# A nanobody against a MarR family regulator

The target was a MarR family winged helix-turn-helix transcriptional regulator from Bacillales.

Target sequence: MNPFDKYISTLLNQANTKIHTAVKNKIAPYQLAPEQSLILFVLRLEDGLTQKEIGELLGKDKANIARMAANLEEKGFIRREQDPESRRNLKLYLTPTGSKVYEEAYSVFEEYDALISNRLTPEELKQLKILLLKLMDF

Starting nanobody, numbered sequentially along the chain: QVQLVETGGGLVQAGGSLRLSCATSGFRLSLFVGGWYRQAPGKERELVASISIDGETIYADSVKGRFTISRDNAKNTISLEMNSLKPDDTAVYYCNIKFVFGNGKNNWGQGTQVTVSS

Structure prediction before any mutation:
Amino acid sequence: MNPFDKYISTLLNQANTKIHTAVKNKIAPYQLAPEQSLILFVLRLEDGLTQKEIGELLGKDKANIARMAANLEEKGFIRREQDPESRRNLKLYLTPTGSKVYEEAYSVFEEYDALISNRLTPEELKQLKILLLKLMDF
Amino acid sequence: QVQLVETGGGLVQAGGSLRLSCATSGFRLSLFVGGWYRQAPGKERELVASISIDGETIYADSVKGRFTISRDNAKNTISLEMNSLKPDDTAVYYCNIKFVFGNGKNNWGQGTQVTVSS
């Protein structure tokens, strides 16, 4: 028995791990890890962000973002251009192929989110979203 | 750097209306969940309304039907229309944005005072 099972942080981590594993398995056929799909999501909303900016948004260090971006570029999902105002920063752009792969991965993510949400009443889901936002307030 | 500036607070009679506005800068607002929170003296800050990236809204039960949150991504603003104001709505109102992936760091404004008199 794990003596930390009573703690909220443990329960949140267990729920996140279960969700993350399921999403990872479902999107693997699209040649994306969940973390890489977040890069495509961000670029779908705002193209031309630098690796530094994406790292700040995702809470990932620069080397981690650079490695994921290089992999996505090799697959043809993004392209990288040097920022004319800073030689150390690369700007990332979504390719047409990357946009299509994102849409397919997003469909899987939405389907899985629906499966989770259907375990809760509409009132429970509303309250859970409020509580999670509150926990992010510190 | 993300910055948020609230405007539109003030003194209003019970039953009156105010419109709060939050100007954002730093990143494009389209990347963020937006929200309005409030804090009365001696109380914890509480969620008033939230608006998702896709425009879905959540309201605290105490303001549902009276308050409307909206966003204008082109103007980088989040607004709160407050109708049928009650003395219990008296608080400092804070604008908030968050990116819901990664570290979840909050970005808060300085707050604007709303006072509702009897």

All structures and binding effects described here were computed predictions, not measurements.

## CDR1 and the target around Leu45

The first step was L31F, and the variant was predicted to bind about as well as the starting design. The binder's Leu31 lay against the target's Leu45 and Glu46, and the larger ring also reached Val42, Leu49 and Leu57. However, the binder's Phe27 lost its own contact with target Leu49, which may have offset the gain. The starting design remained the current lead.

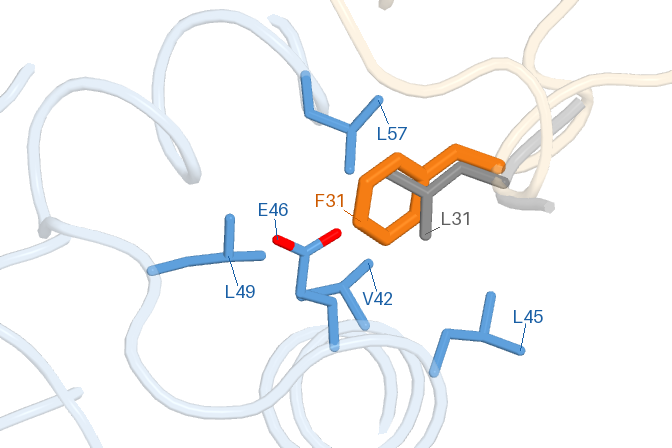
L31F beside target Val42, Leu45, Glu46, Leu49 and Leu57, with the old side chain in gray, the new one in orange and target residues in blue. The close-ups each come from a single predicted structure, whose polar contacts are dashed; only those that persist from model to model count as bonds in the text.

## The loops near target Phe41

After the paired mutations Y59N and F101G, predicted binding was better than that of the current lead. The binder's Tyr59 had no steady contact, and Asn59 only grazed target Lys126 and Ile130. Gly101 gave up the old ring's packing against target Leu38 and Phe41, while the binder's Phe99 picked up Phe41. Glycine may have let CDR3 settle differently, but neither mutation was tested alone. Both were carried forward.

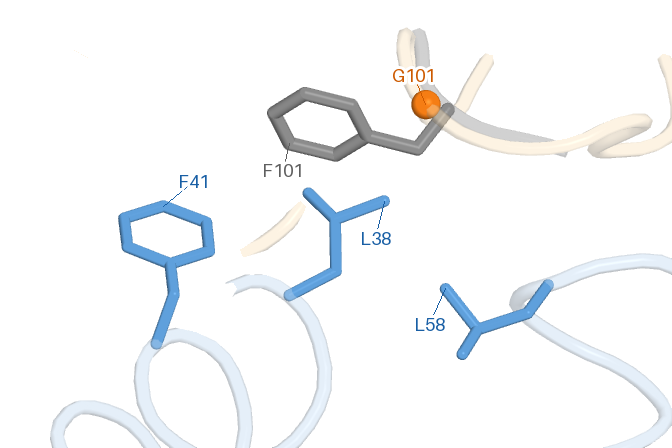
F101G beside target Leu38, Phe41 and Leu58.

Checked in silico, F99H with N106S looked like a downgrade. The binder's Phe99 had nestled among target Phe41, Val42, Leu57 and Leu58. The more polar histidine kept only Leu57 and added a hydrogen bond to the backbone of Glu56. The short Ser106 lost the asparagine's hydrogen bonds to the target backbone at Met136 and Phe138. Either loss could have mattered, and the pair was dropped.

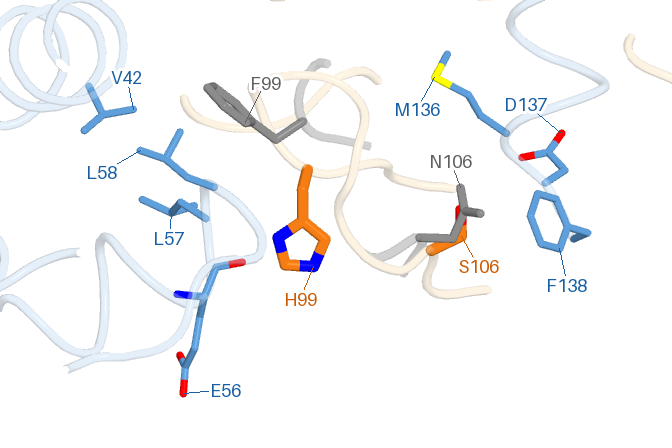
F99H and N106S with target Val42, Glu56 to Leu58, and Met136 to Phe138.

Against the target, the I53D variant performed worse in the model than the current lead and was set aside. Ile53, in CDR2, had only brushed target Phe41, and aspartate made no lasting contact. A backbone hydrogen bond between binder Asn103 and target Leu58 also disappeared. The cost may have been indirect, or may have come from placing a charge near a nonpolar surface.

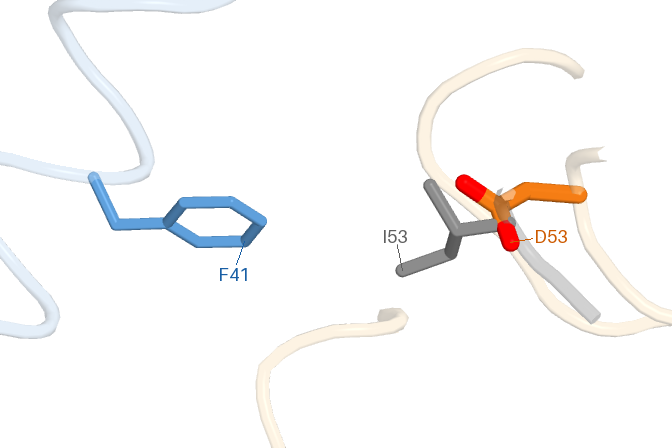
I53D near target Phe41.

## The surface around target Leu57

The next step, G104W, gave a variant expected to bind much like the current lead. Gly104, in CDR3, had skimmed target Leu57 and Leu58, and tryptophan, despite its size, merely skimmed Leu57. CDR1 gained contacts, including a salt bridge from Arg28 to target Glu53, while CDR3 lost contacts with target Phe41 and Leu58. These shifts may have cancelled, and glycine stayed.

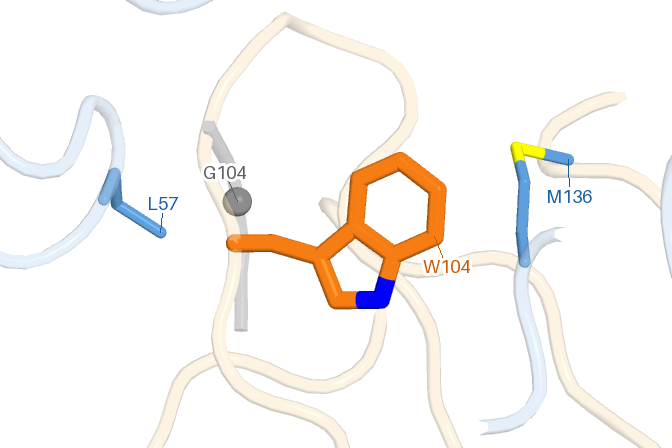
G104W with target Leu57 and Met136.

Modelled binding after F32W was on par with that of the current lead. Both aromatic side chains rested on target Leu57 from this CDR1 position, and the larger indole found no additional partner. Phenylalanine apparently supplied enough surface already, and it was retained.

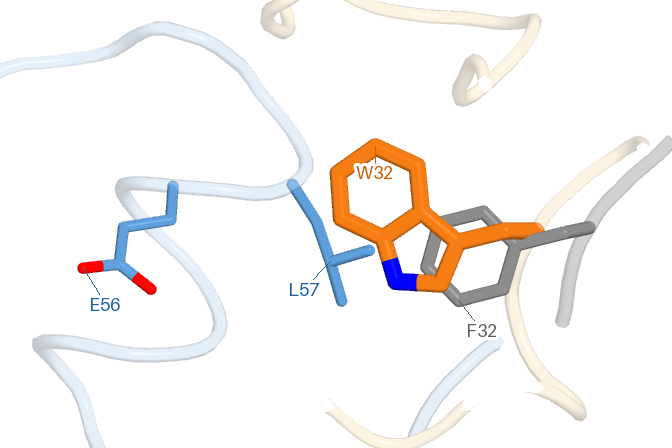
F32W beside target Glu56 and Leu57.

## CDR2 and the helix bearing target Ile130

In the computed comparison, I58L looked like a wash. Leucine lay against target Lys126, Lys129 and Ile130, just as the binder's Ile58 had. Lysine offers a long hydrocarbon stem beneath its charge, so this surface could plausibly suit either aliphatic isomer. Isoleucine stayed.

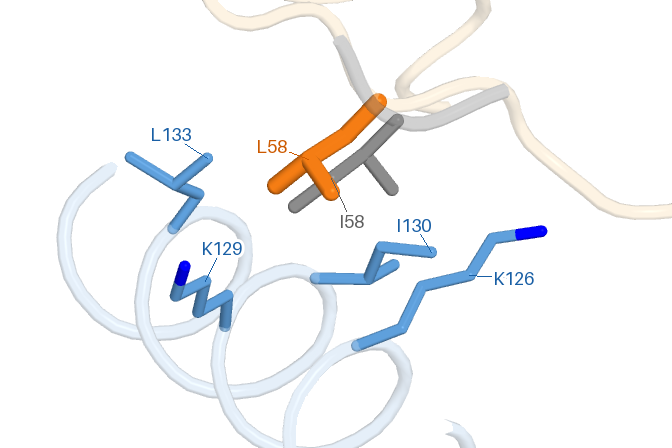
I58L with target Lys126, Lys129, Ile130 and Leu133.

## CDR1 between target Val42 and Leu57

L31F was then tried alongside the retained Y59N and F101G, and was predicted to perform better than the current lead. Here the binder's Leu31 had touched target Val42 and Leu45, and Phe31 added Glu46, Leu49 and Leu57. The ring had the same partners as in the first step, so they alone did not explain the different result. This time the binder's Phe27 regained target Leu57, whereas earlier it had lost a partner, suggesting that the ring's value depended on its surroundings. L31F was carried forward.

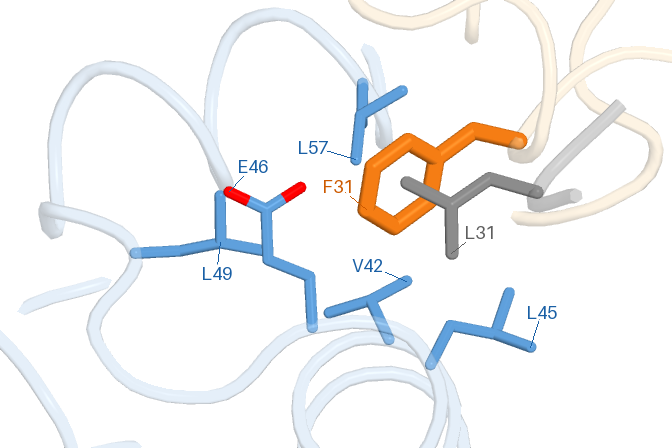
L31F among target Val42, Leu45, Glu46, Leu49 and Leu57.

## From target Phe41 to Asp137

The variant combining S50R and N106M was predicted to bind more weakly than the current lead and was not kept. In CDR2, Arg50 pressed against target Leu133, which serine had scarcely reached. Met106, lacking the asparagine's side-chain amide, lost the hydrogen bond to the backbone of target Met136. The salt bridge from binder Lys98 to target Asp137 also vanished. The added packing seemingly could not repay these polar losses, though the two mutations were not separated.

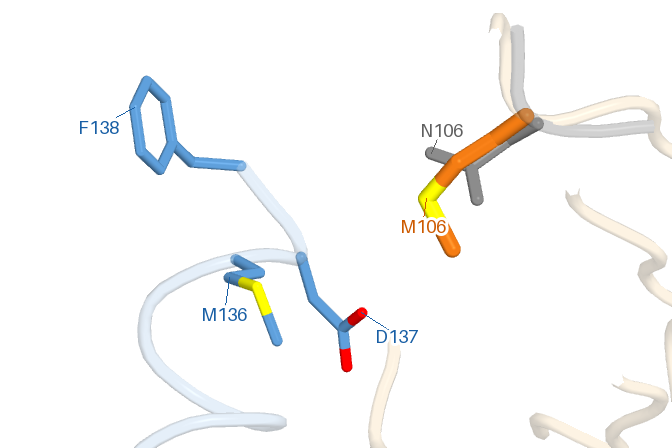
N106M beside target Met136, Asp137 and Phe138.

With F99H alone, computed binding was worse than that of the current lead. Histidine again formed a hydrogen bond to the backbone of target Glu56, but lost the packing against Phe41, Val42, Leu57 and Leu58. This step isolated the mutation and suggested that a polar bond was a poor exchange for covering a hydrophobic patch. The binder kept Phe99.

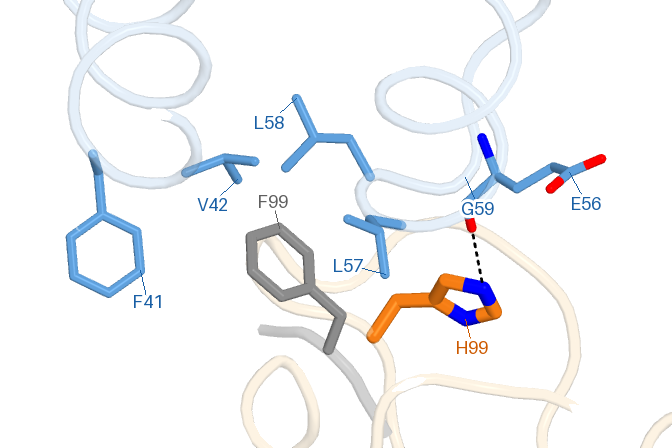
F99H with target Phe41, Val42 and Glu56 to Gly59.

Evaluated in silico, K98G looked like a large downgrade. The binder's Lys98 had formed a salt bridge with target Asp137, whereas glycine made no steady contact. Other CDR3 contacts went too, including hydrogen bonds from Gly104 to target Leu58 and from Asn106 to target Met136. Lysine probably both paired the charge and helped hold the loop in shape, and it was retained.

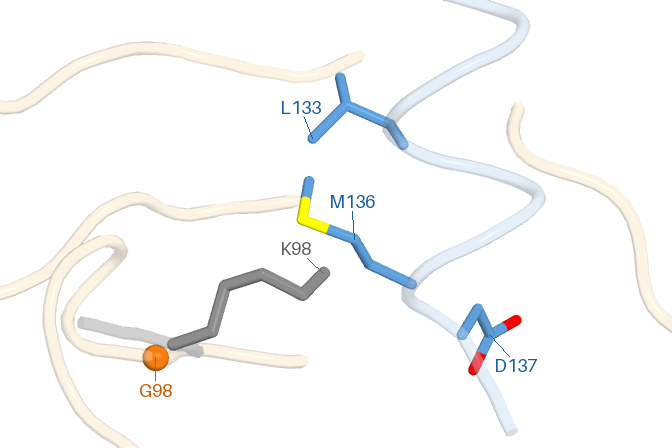
K98G with target Leu133, Met136 and Asp137.

The variant carrying F31L and N106R performed far worse in the prediction than the current lead and was discarded. Back at leucine, binder position 31 kept target Leu45 and Glu46 but lost Val42, Leu49 and Leu57. Arg106 exchanged the hydrogen bond to target Met136 for a salt bridge with Asp137, while the binder's Lys98 lost its own, perhaps through competition. The bridge from binder Arg28 to target Glu46 also broke. How much each mutation contributed remained unresolved.

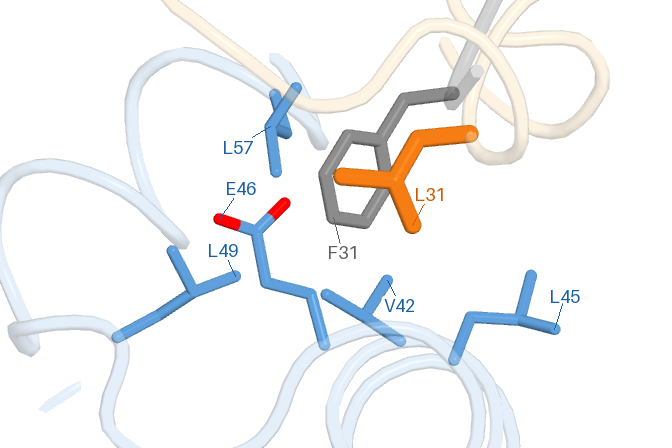
F31L among target Val42, Leu45, Glu46, Leu49 and Leu57.

## The target loops at Glu46 and Gly59

R28K together with G104D gave a variant expected to bind more weakly than the current lead. In CDR1, Lys28 preserved the arginine's packing and salt bridge with target Glu46. In CDR3, Asp104 lost the glycine's backbone hydrogen bond to target Leu58, and neighboring Asn103 let go of target Leu58 and Gly59. This pointed toward a disturbed CDR3 backbone, without proving R28K harmless. Neither mutation was kept.

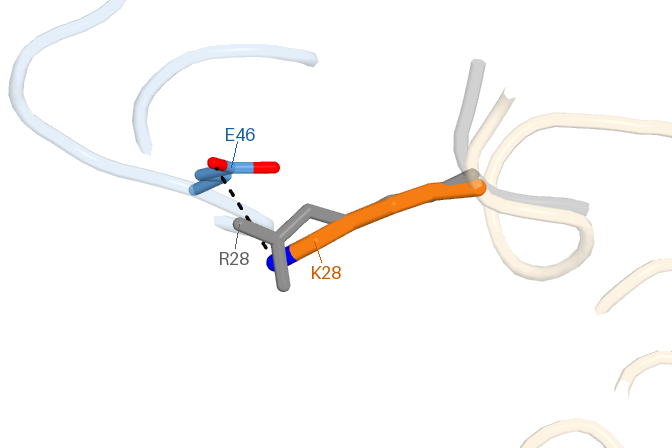
R28K beside target Glu46.

## The target helices at Lys129 and Leu57

After S50D and I58Y, predicted binding was far worse than that of the current lead, and both were dropped. The binder's Asp50, like serine, hardly reached target Leu133. Tyr58 kept target Ile130 but lost Lys126 and Lys129, and the framework's Leu47 parted from target Ile130. An ill-fitting ring, an unpaired charge near a leucine, or both could have been responsible.

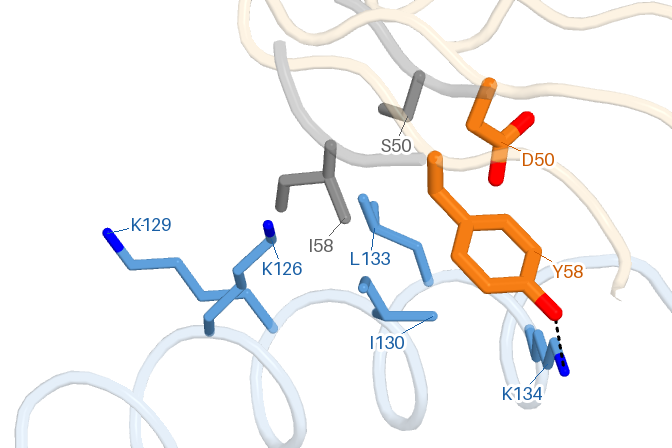
I58Y and S50D with target Lys126, Lys129, Ile130, Leu133 and Lys134.

In the model, K105L looked like an upgrade. Lys105, in CDR3, had no steady partner, whereas leucine packed against target Leu57 and formed a backbone-to-backbone hydrogen bond with it. The binder's Gly104 lost its bond to target Leu58, while Lys98 gained packing against target Met136. A nonpolar side chain probably helped seat the loop on this hydrophobic surface. K105L joined the current lead.

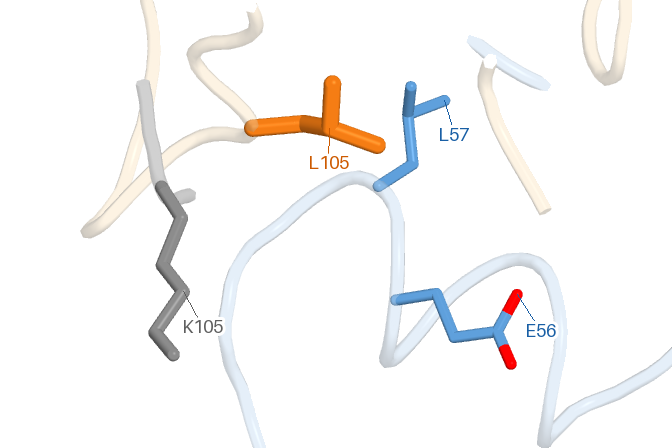
K105L beside target Glu56 and Leu57.

Against the target, the I58D variant was predicted to perform worse than the current lead and was not kept. Aspartate still touched target Lys126 and Ile130, but lost Lys129 and formed no salt bridge with either lysine. The binder also lost the bridge from Asp61 to target Lys126 and the packing of Leu47 against target Ile130. Despite the nearby positive charges, this position appeared to favor aliphatic packing.

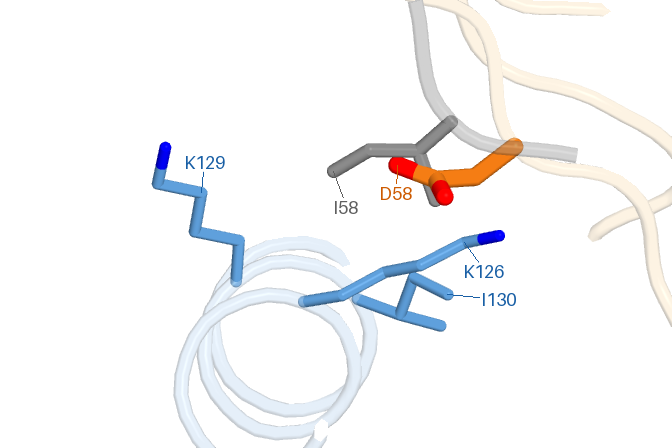
I58D with target Lys126, Lys129 and Ile130.

## The interface as a whole

The best design carried L31F, Y59N, F101G and K105L. Its interface was modelled with confidence, and it was predicted to bind far better than the starting nanobody.

Final sequence: QVQLVETGGGLVQAGGSLRLSCATSGFRLSFFVGGWYRQAPGKERELVASISIDGETINADSVKGRFTISRDNAKNTISLEMNSLKPDDTAVYYCNIKFVGGNGLNNWGQGTQVTVSS

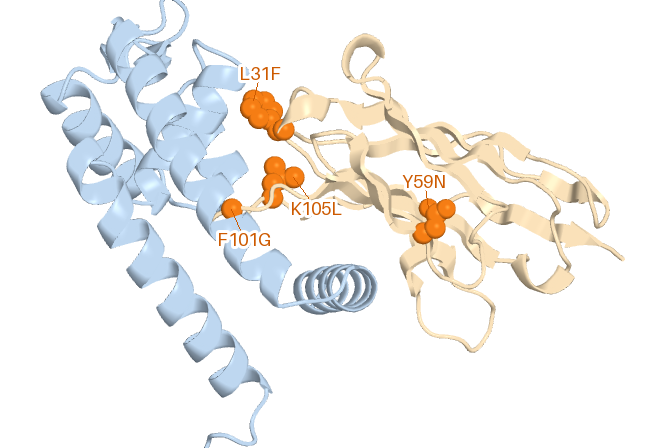
The final complex, with the target in pale blue, the binder in pale orange and side chains that differ from the start as orange spheres.

The predictions favored hydrophobic cover for the target surface formed by Phe41, Val42, Leu45, Leu57 and Leu58. The binder supplied it with phenylalanine at 99, leucine at 105, either aromatic tried at 32 and, once Asn59 and Gly101 were present, phenylalanine at 31. Against target Lys126, Lys129 and Ile130, isoleucine or leucine suited binder position 58.

The favored designs also kept specific polar links: binder Lys98 to target Asp137, Arg28 to target Glu46, and Asn103 and Asn106 to the target backbone. Of these residues, only Lys98 was tested alone, although every pair that replaced Asn106 fared worse. The predictions argued against glycine at binder position 98, histidine at 99 and aspartate at 53 or 58, and gave no reward for extra bulk that found no new partner, as at 32 and 104.